User: The target is the ubiquinol-cytochrome c chaperone domain-containing protein from Aurantimonadaceae.

Target sequence: MFSQWRERRRHNRRIIDELYAAIVGRARRPVLFEACGIPDTVMGRFEALSLQMFLFLRRCRGSEALKPVAQDVVDRFIADMDDTLRQIGIGDQSVPKRMRKLAGQFYERVDAYDKAFASEDAPAAIARAFPGRALQADADADGEEARMLAREAIAEDERLAGISPDAILIGQLERETQP

Starting minibinder: MDIEKLFKEYPDLLKIYKFFVWIGQDKERASRRFVKFLLRIYEGEYTEEEVERVLEENRKVLSRVYEEAKRR

Structure prediction before any mutation:
Amino acid sequence: MFSQWRERRRHNRRIIDELYAAIVGRARRPVLFEACGIPDTVMGRFEALSLQMFLFLRRCRGSEALKPVAQDVVDRFIADMDDTLRQIGIGDQSVPKRMRKLAGQFYERVDAYDKAFASEDAPAAIARAFPGRALQADADADGEEARMLAREAIAEDERLAGISPDAILIGQLERETQP
Amino acid sequence: MDIEKLFKEYPDLLKIYKFFVWIGQDKERASRRFVKFLLRIYEGEYTEEEVERVLEENRKVLSRVYEEAKRR
């Protein structure tokens, strides 16, 4: 009885780790840094991951069945932040402060991107949300990089919408037709 | 742990709790995840007994802020 319970928990954890690894993989796509202009720095990589996490959470909010998985993936993301902060030599007294700031920043990104996706002229609103977030503060909101990043975010949103809840629930975040 | 005091001292914590509300779960689950987050960052490790104690001690403030966050 307890052994089967533990095996089910380990199985669910593997699913969450697979989903999170796929999210990280999408956030590391070179196009985001090369053509779309996200700085290839520690904070730029965090911004790319935050955007990809938002898109995944947006997909999950469209399906009641995915709400528990979404929350478990957020827990995995928070654990990754905590592990990263501890690895780079920040003292334990500093970790709560930095965690509060990073998690607060992530929520601000979710709120901003959610509003942009809900706008009547969503592509323009999404592009305008990037300067000072995924793009540097002096980036041109009407420039090629902001428009390219908005197109990438919208394309990823559409790709995720095409993945069934059942596939996500077993840890699959890829299109079936991908080689 | 006094969560009302923490919310006043650290506004980012309020944002984080509102995020757990935003992802669409009920008050009990949002509050539980937030308490686990707090215990993880301040204590490192925690027991389910600690989680339940912090939840009970802070039930009123967590409920009030949950309802405020839902109105957004």

All structures and binding outcomes here are computed, with no affinity measurements behind them.

What happens on swapping the binder's tyrosine 10 to histidine?

Model: Tyr10 sits in a loop, and its contacts are unknown because the starting design cannot be reliably placed on the target. Computed binding stays about level, and the placement remains uncertain. The starting design remains the parent sequence, the best so far and the basis for the next candidate.

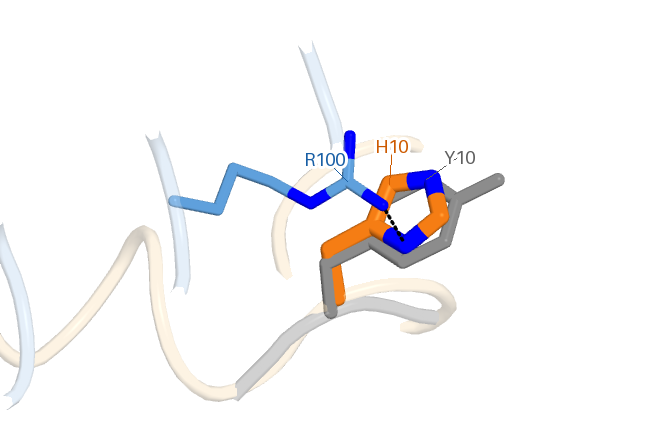
Tyrosine 10 to histidine beside target Arg100, with the old side chain gray, the new one orange and target residues blue. In every panel, a dashed line is a polar contact in that particular model; the text goes by what most predictions agree on, which may be fewer bonds.

User: What about tyrosine 10 to arginine with glutamine 25 to arginine?

Model: Both are binder loop residues without established partners. The candidate is a poorer predicted binder and is dropped. It has no dependable pose either, so contacts cannot explain the decline.

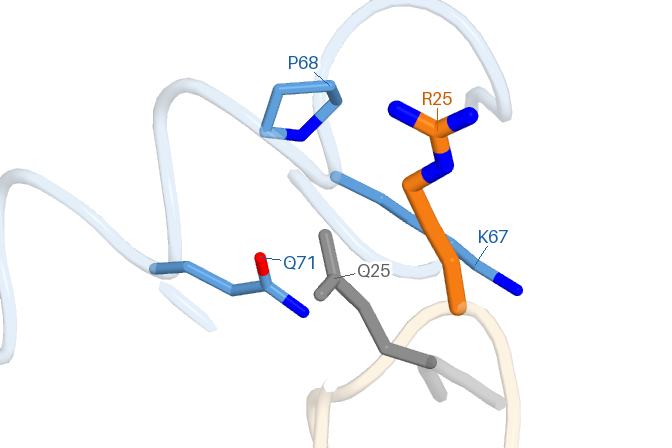
Glutamine 25 to arginine, with target Lys67, Pro68 and Gln71.

User: And lysine 15 to glutamate with phenylalanine 19 to valine?

Model: These lie in the binder's second helix, their contacts unresolved. Computed binding is essentially unchanged. Reversing one charge and shrinking a hydrophobic side chain leaves the docking unsettled, and the parent sequence stays.

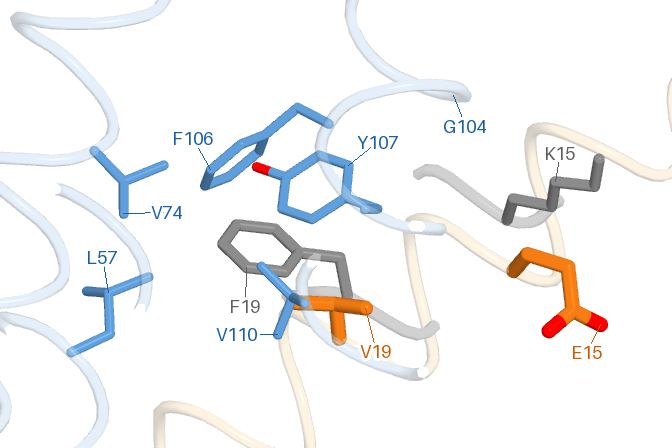
Lysine 15 to glutamate and phenylalanine 19 to valine, near target Gly104, Phe106 and Tyr107.

User: How does tyrosine 10 to glutamate fare with lysine 15 to phenylalanine?

Model: Neither binder residue has a known partner at this point. Computed binding goes down, so the pair is discarded. Without a trustworthy pose, the cause is unclear.

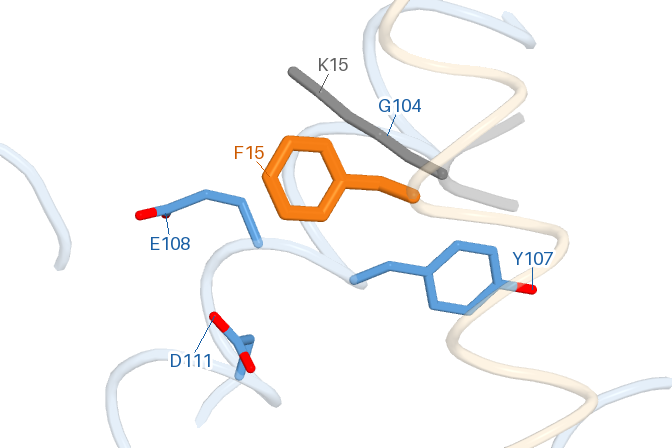
Lysine 15 to phenylalanine, with target Gly104, Tyr107, Glu108 and Asp111.

User: What comes of isoleucine 16 to proline plus arginine 40 to tyrosine?

Model: They belong to the binder's second and third helices, with no contacts assigned. This is a poorer predicted binder, again of uncertain placement. Proline may disrupt its helix, but the two swaps cannot be judged separately.

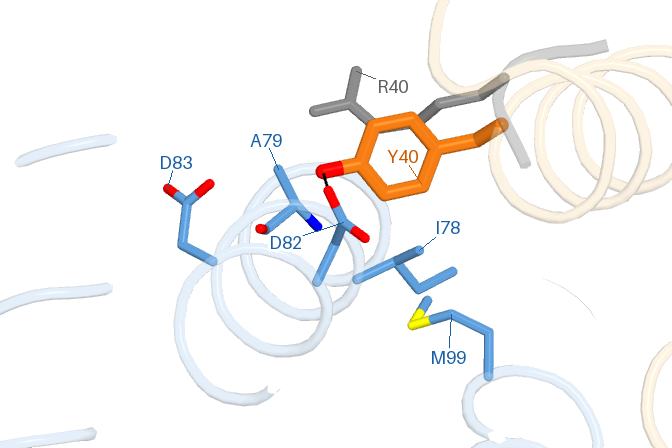
Arginine 40 to tyrosine, with target Ile78, Asp82, Asp83 and Met99.

User: And arginine 72 to glutamine?

Model: Arg72 ends the binder chain, and what it touches is undetermined. Computed binding holds about steady. Removing the charge brings no clear docking, and arginine stays.

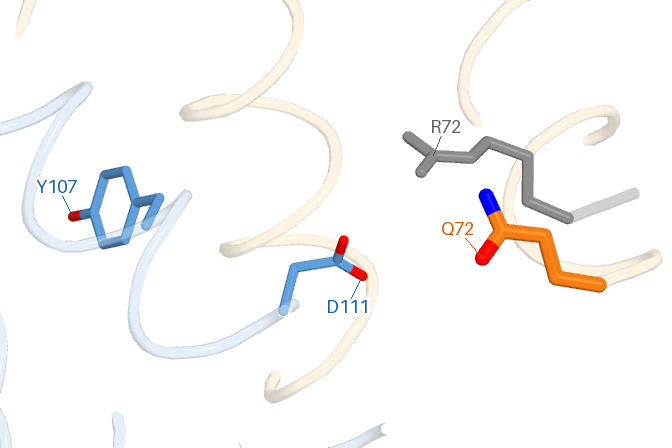
Arginine 72 to glutamine, with target Tyr107 and Asp111.

User: What does glycine 24 to tryptophan do?

Model: Gly24 ends the binder's second helix and has neither a side chain nor known contacts. The candidate is a better predicted binder and becomes the parent sequence. The complex now has a credible pose: Trp24 rests against target Lys67, Pro68 and Gln71, with a backbone hydrogen bond to Lys67 and a hydrogen bond to Gln71. The broad indole ring probably supplies an anchor that glycine cannot.

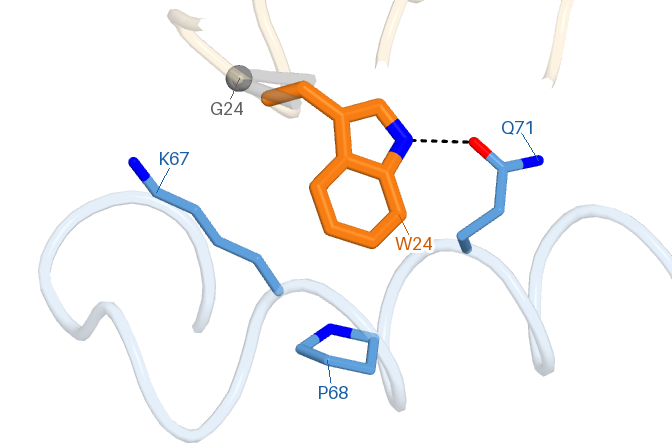
Glycine 24 to tryptophan, with target Lys67, Pro68 and Gln71.

User: What about phenylalanine 19 to leucine?

Model: The binder's Phe19 meets a largely hydrophobic patch of target Leu57, Val74, Phe106, Tyr107 and Val110. Computed binding goes up sharply, and the swap is kept. Leu19 retains only Phe106, Tyr107 and Val110, but binder Lys15, Lys18 and Trp22 gain contacts with target Gly104, Tyr107 and Arg58, respectively. Binder Phe37 loses target Ala103. The smaller side chain may let the whole helix settle more snugly.

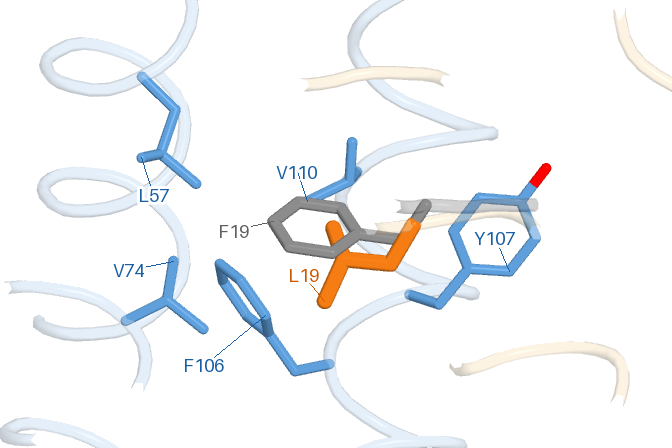
Phenylalanine 19 to leucine, among target Leu57, Val74, Phe106, Tyr107 and Val110.

User: And lysine 18 to phenylalanine with tryptophan 22 to tyrosine?

Model: On the same binder helix, Lys18 touches target Tyr107. Trp22 lies against target Phe54, Leu57, Arg58, Arg61, Val110 and Asp114, with a hydrogen bond to Asp114 and a backbone one to Arg61. The result is a better predicted binder, so both swaps carry forward.

Phe18 stays on Tyr107, while Tyr22 gives up Phe54 and Arg58 but preserves the hydrogen bonding. Binder Ile23 gains target Leu57, Ala70 and Gln71, although Leu19 loses target Val110 and Arg72 loses a salt bridge to target Asp114. Aromatic packing at 18 or a closer fit around 22 could be responsible, but neither is isolated.

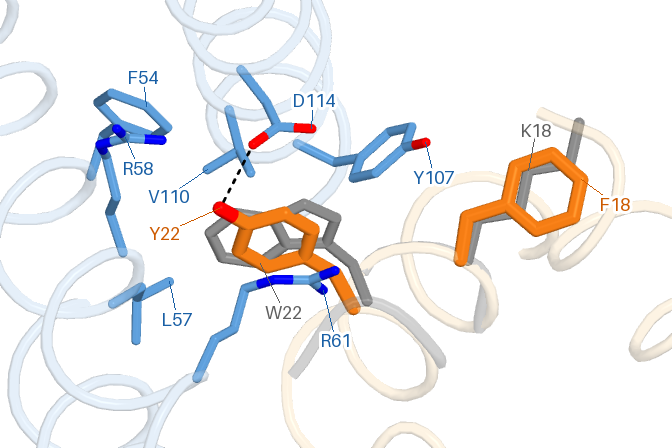
Lysine 18 to phenylalanine and tryptophan 22 to tyrosine, near target Leu57, Arg61, Tyr107 and Asp114.

User: How about tyrosine 22 to histidine with isoleucine 41 to valine?

Model: Tyr22 contacts target Leu57, Arg61, Val110 and Asp114, and Ile41, in the binder's third helix, touches target Pro96. Computed binding goes down steeply. His22 hydrogen-bonds to Arg61 but loses Leu57 and the bond to Asp114, Val41 makes no lasting contact, and binder Gln25 loses its bond to target Lys67. Both replacements may be too short for their sites, and neither is kept.

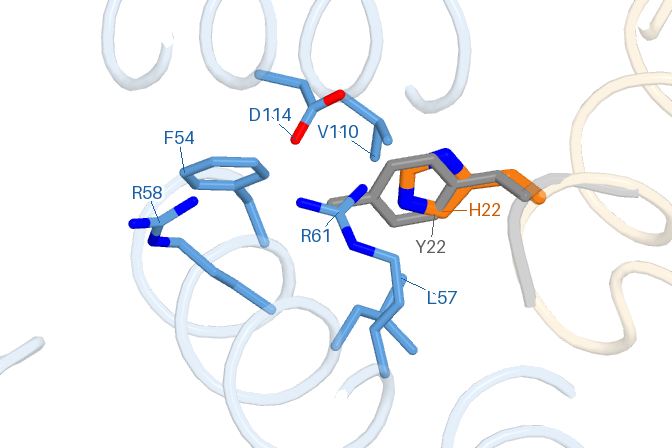
Tyrosine 22 to histidine, with target Leu57, Arg61, Val110 and Asp114.

User: What if tyrosine 10 to histidine is paired with isoleucine 41 to leucine?

Model: Binder Tyr10 now leans on target Arg100, and Ile41 on target Pro96. This is a comparable predicted binder, leaving the parent sequence in place. His10 adds a hydrogen bond to Arg100, and Leu41 reaches target Val95 and Met99 as well as Pro96. Extra contacts evidently need not improve the prediction.

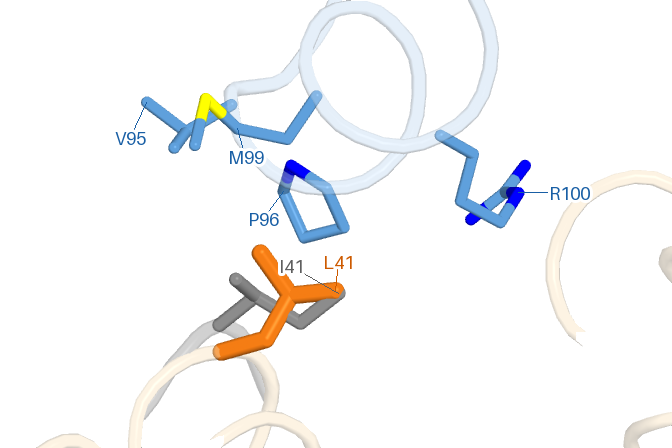
Isoleucine 41 to leucine, with target Val95, Pro96, Met99 and Arg100.

User: And isoleucine 23 to histidine?

Model: From the binder's second helix, Ile23 nestles among target Leu57, Ala70, Gln71 and Val74. The candidate is a much poorer predicted binder and can no longer be placed reliably. A polar ring probably fits badly in this mostly nonpolar patch, so isoleucine stays.

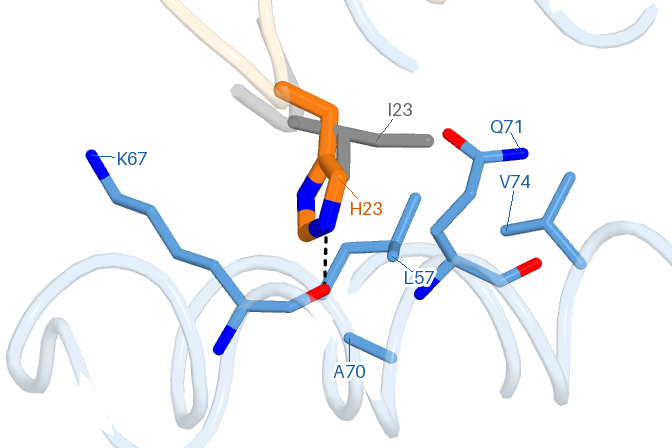
Isoleucine 23 to histidine, among target Leu57, Ala70, Gln71 and Val74.

User: What follows from lysine 15 to valine plus tyrosine 42 to tryptophan?

Model: Binder Lys15 lies along target Gly104 and Tyr107. Tyr42, in the binder's third helix, touches target Pro96 and hydrogen-bonds to target Arg100. Computed binding goes far down, the pose becomes uncertain, and the pair is rejected. Valine is less suited to helices and tryptophan lacks tyrosine's hydroxyl, so either could contribute.

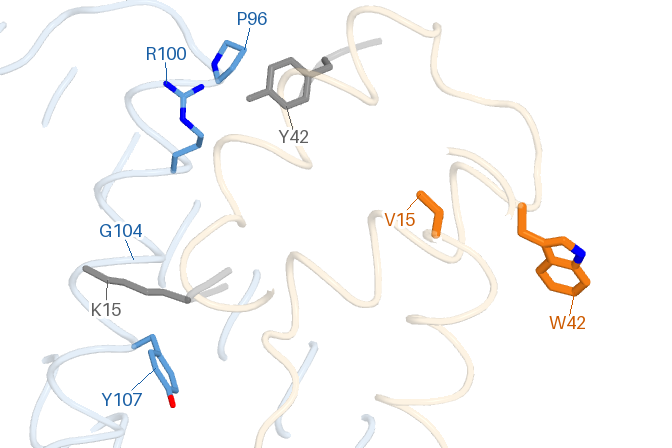
Lysine 15 to valine and tyrosine 42 to tryptophan, laid onto the parent sequence's pose beside target Pro96, Arg100, Gly104 and Tyr107.

User: How does leucine 19 to isoleucine do with arginine 33 to asparagine?

Model: Binder Leu19 touches target Phe106 and Tyr107. Arg33, in the binder's third helix, meets target Gln71 and forms salt bridges with target Asp72 and Asp75. Together the swaps give a poorer predicted binder and are set aside. Ile19 keeps the same partners, while Asn33 retains only Gln71. Binder Ile23 loses target Gln71, and Gln25 gains a hydrogen bond to target Arg61. The lost charge pairing is a plausible cause, though isoleucine's branching may also matter.

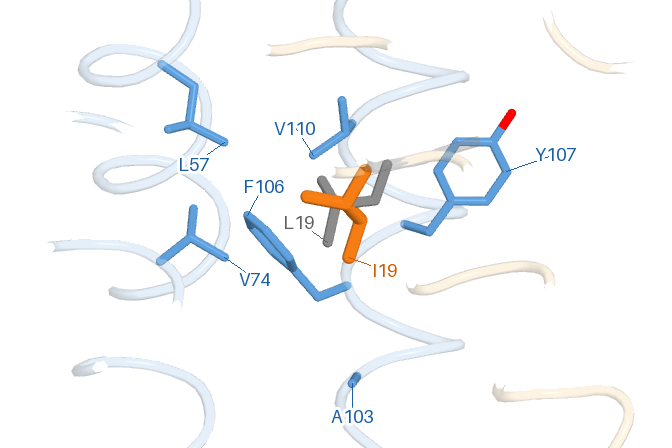
Leucine 19 to isoleucine, with target Phe106, Tyr107 and Val110.

User: What about glutamine 25 to tryptophan with tyrosine 42 to glutamate?

Model: Binder Gln25 rests on target Arg61 and hydrogen-bonds to target Lys67, while Tyr42 engages target Pro96 and Arg100. Computed binding goes down, and the parent sequence stands. Trp25 only grazes Arg61 and Lys67, and Glu42 finds no stable partner, despite having a charge opposite to Arg100. Either loss could account for the decline.

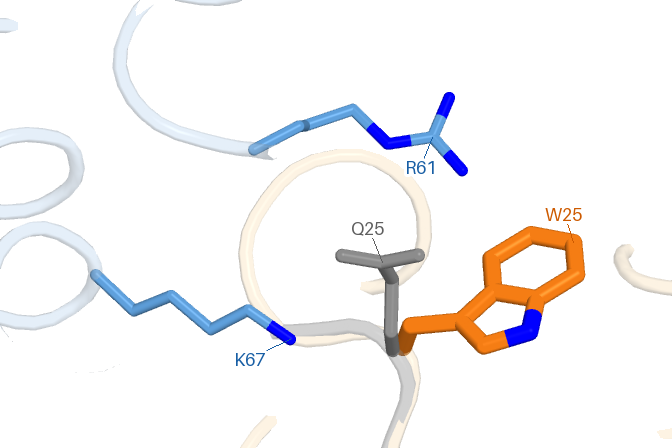
Glutamine 25 to tryptophan, with target Arg61 and Lys67.

User: And phenylalanine 37 to asparagine with arginine 72 to tryptophan?

Model: Phe37, in the binder's third helix, brushes target Met99. Binder Arg72 hydrogen-bonds to target Tyr107 and pairs with target Asp111, though it is near the target's similarly charged Lys115. A far poorer predicted binder results, and neither swap survives. Asn37 gains a hydrogen bond to target Asp75, but Trp72 merely skims Tyr107. Losing the salt bridge may hurt, as may losing a hydrophobic ring. The earlier neutral swap at 72 says little here, since it precedes a defined pose.

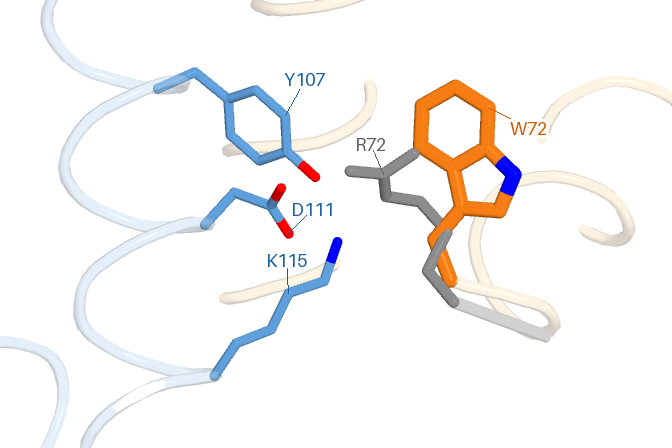
Arginine 72 to tryptophan, with target Tyr107, Asp111 and Lys115.

User: What happens with tyrosine 10 to histidine plus isoleucine 16 to valine?

Model: Binder Tyr10 touches target Arg100, and Ile16 touches target Arg100 and Ala103. Computed binding goes up, and both swaps enter the parent sequence. His10 keeps its contact and adds a hydrogen bond to Arg100, while Val16 touches only Ala103. Since the earlier His10 candidates show no gain, valine or the combination probably matters, perhaps by giving Arg100 more room.

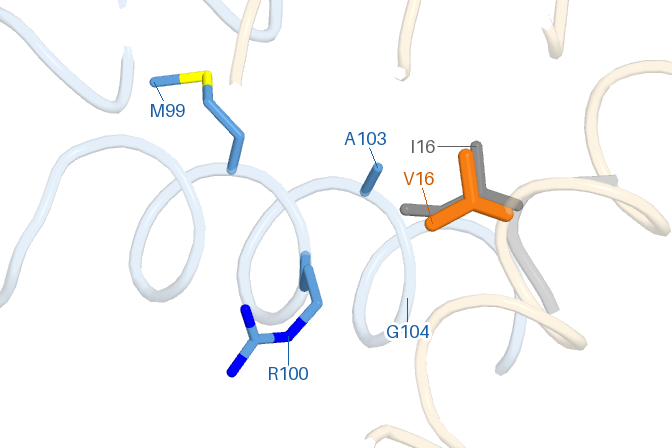
Isoleucine 16 to valine, with target Met99, Arg100, Ala103 and Gly104.

User: And glutamine 25 to isoleucine?

Model: Binder Gln25 still lies against target Arg61 and hydrogen-bonds to target Lys67. The swap makes a poorer predicted binder, so glutamine stays. Ile25 scarcely reaches either residue and has no side-chain hydrogen bond acceptor, which suggests that this charged spot suits glutamine's amide.

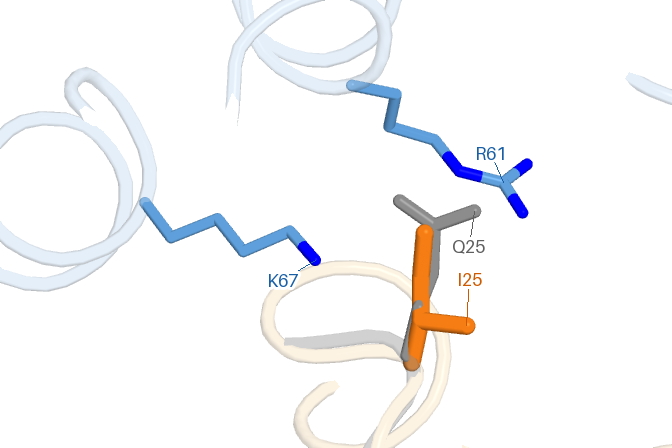
Glutamine 25 to isoleucine, with target Arg61 and Lys67.

User: Which design is best overall, and what does this target want?

Model: The best design combines His10, Val16, Phe18, Leu19, Tyr22 and Trp24, and is a far better predicted binder than the start.

Its sequence: MDIEKLFKEHPDLLKVYFLFVYIWQDKERASRRFVKFLLRIYEGEYTEEEVERVLEENRKVLSRVYEEAKRR

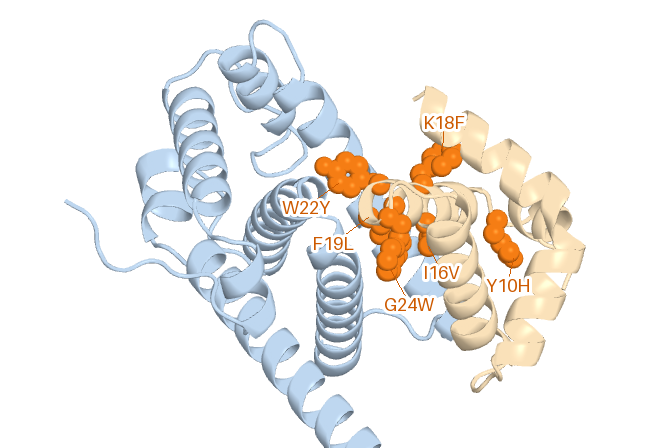
The whole final complex, with the target pale blue, the binder pale orange and side chains that differ from the start as orange spheres.

The predictions favor an interface built on the binder's second helix. Single swaps give the clearest support: tryptophan at 24 against target Lys67, Pro68 and Gln71, leucine at 19 against target Phe106 and Tyr107, and nonpolar isoleucine at 23 by target Leu57 and Val74. In the following loop, they favor glutamine at 25, bonded to target Lys67.

Paired swaps give less certain support to binder Phe18 on target Tyr107, Tyr22 reaching target Asp114, and His10 with a compact Val16 near target Arg100 and Ala103. They also suggest keeping binder Arg33 and Arg72 opposite target Asp75 and Asp111, and binder Ile41 and Tyr42 over target Pro96.

The predictions disfavor histidine at binder position 23 and hydrophobic replacements at 25. More tentatively, they argue against proline at 16, histidine at 22, and swaps that remove the salt bridges or Tyr42's hydrogen bond.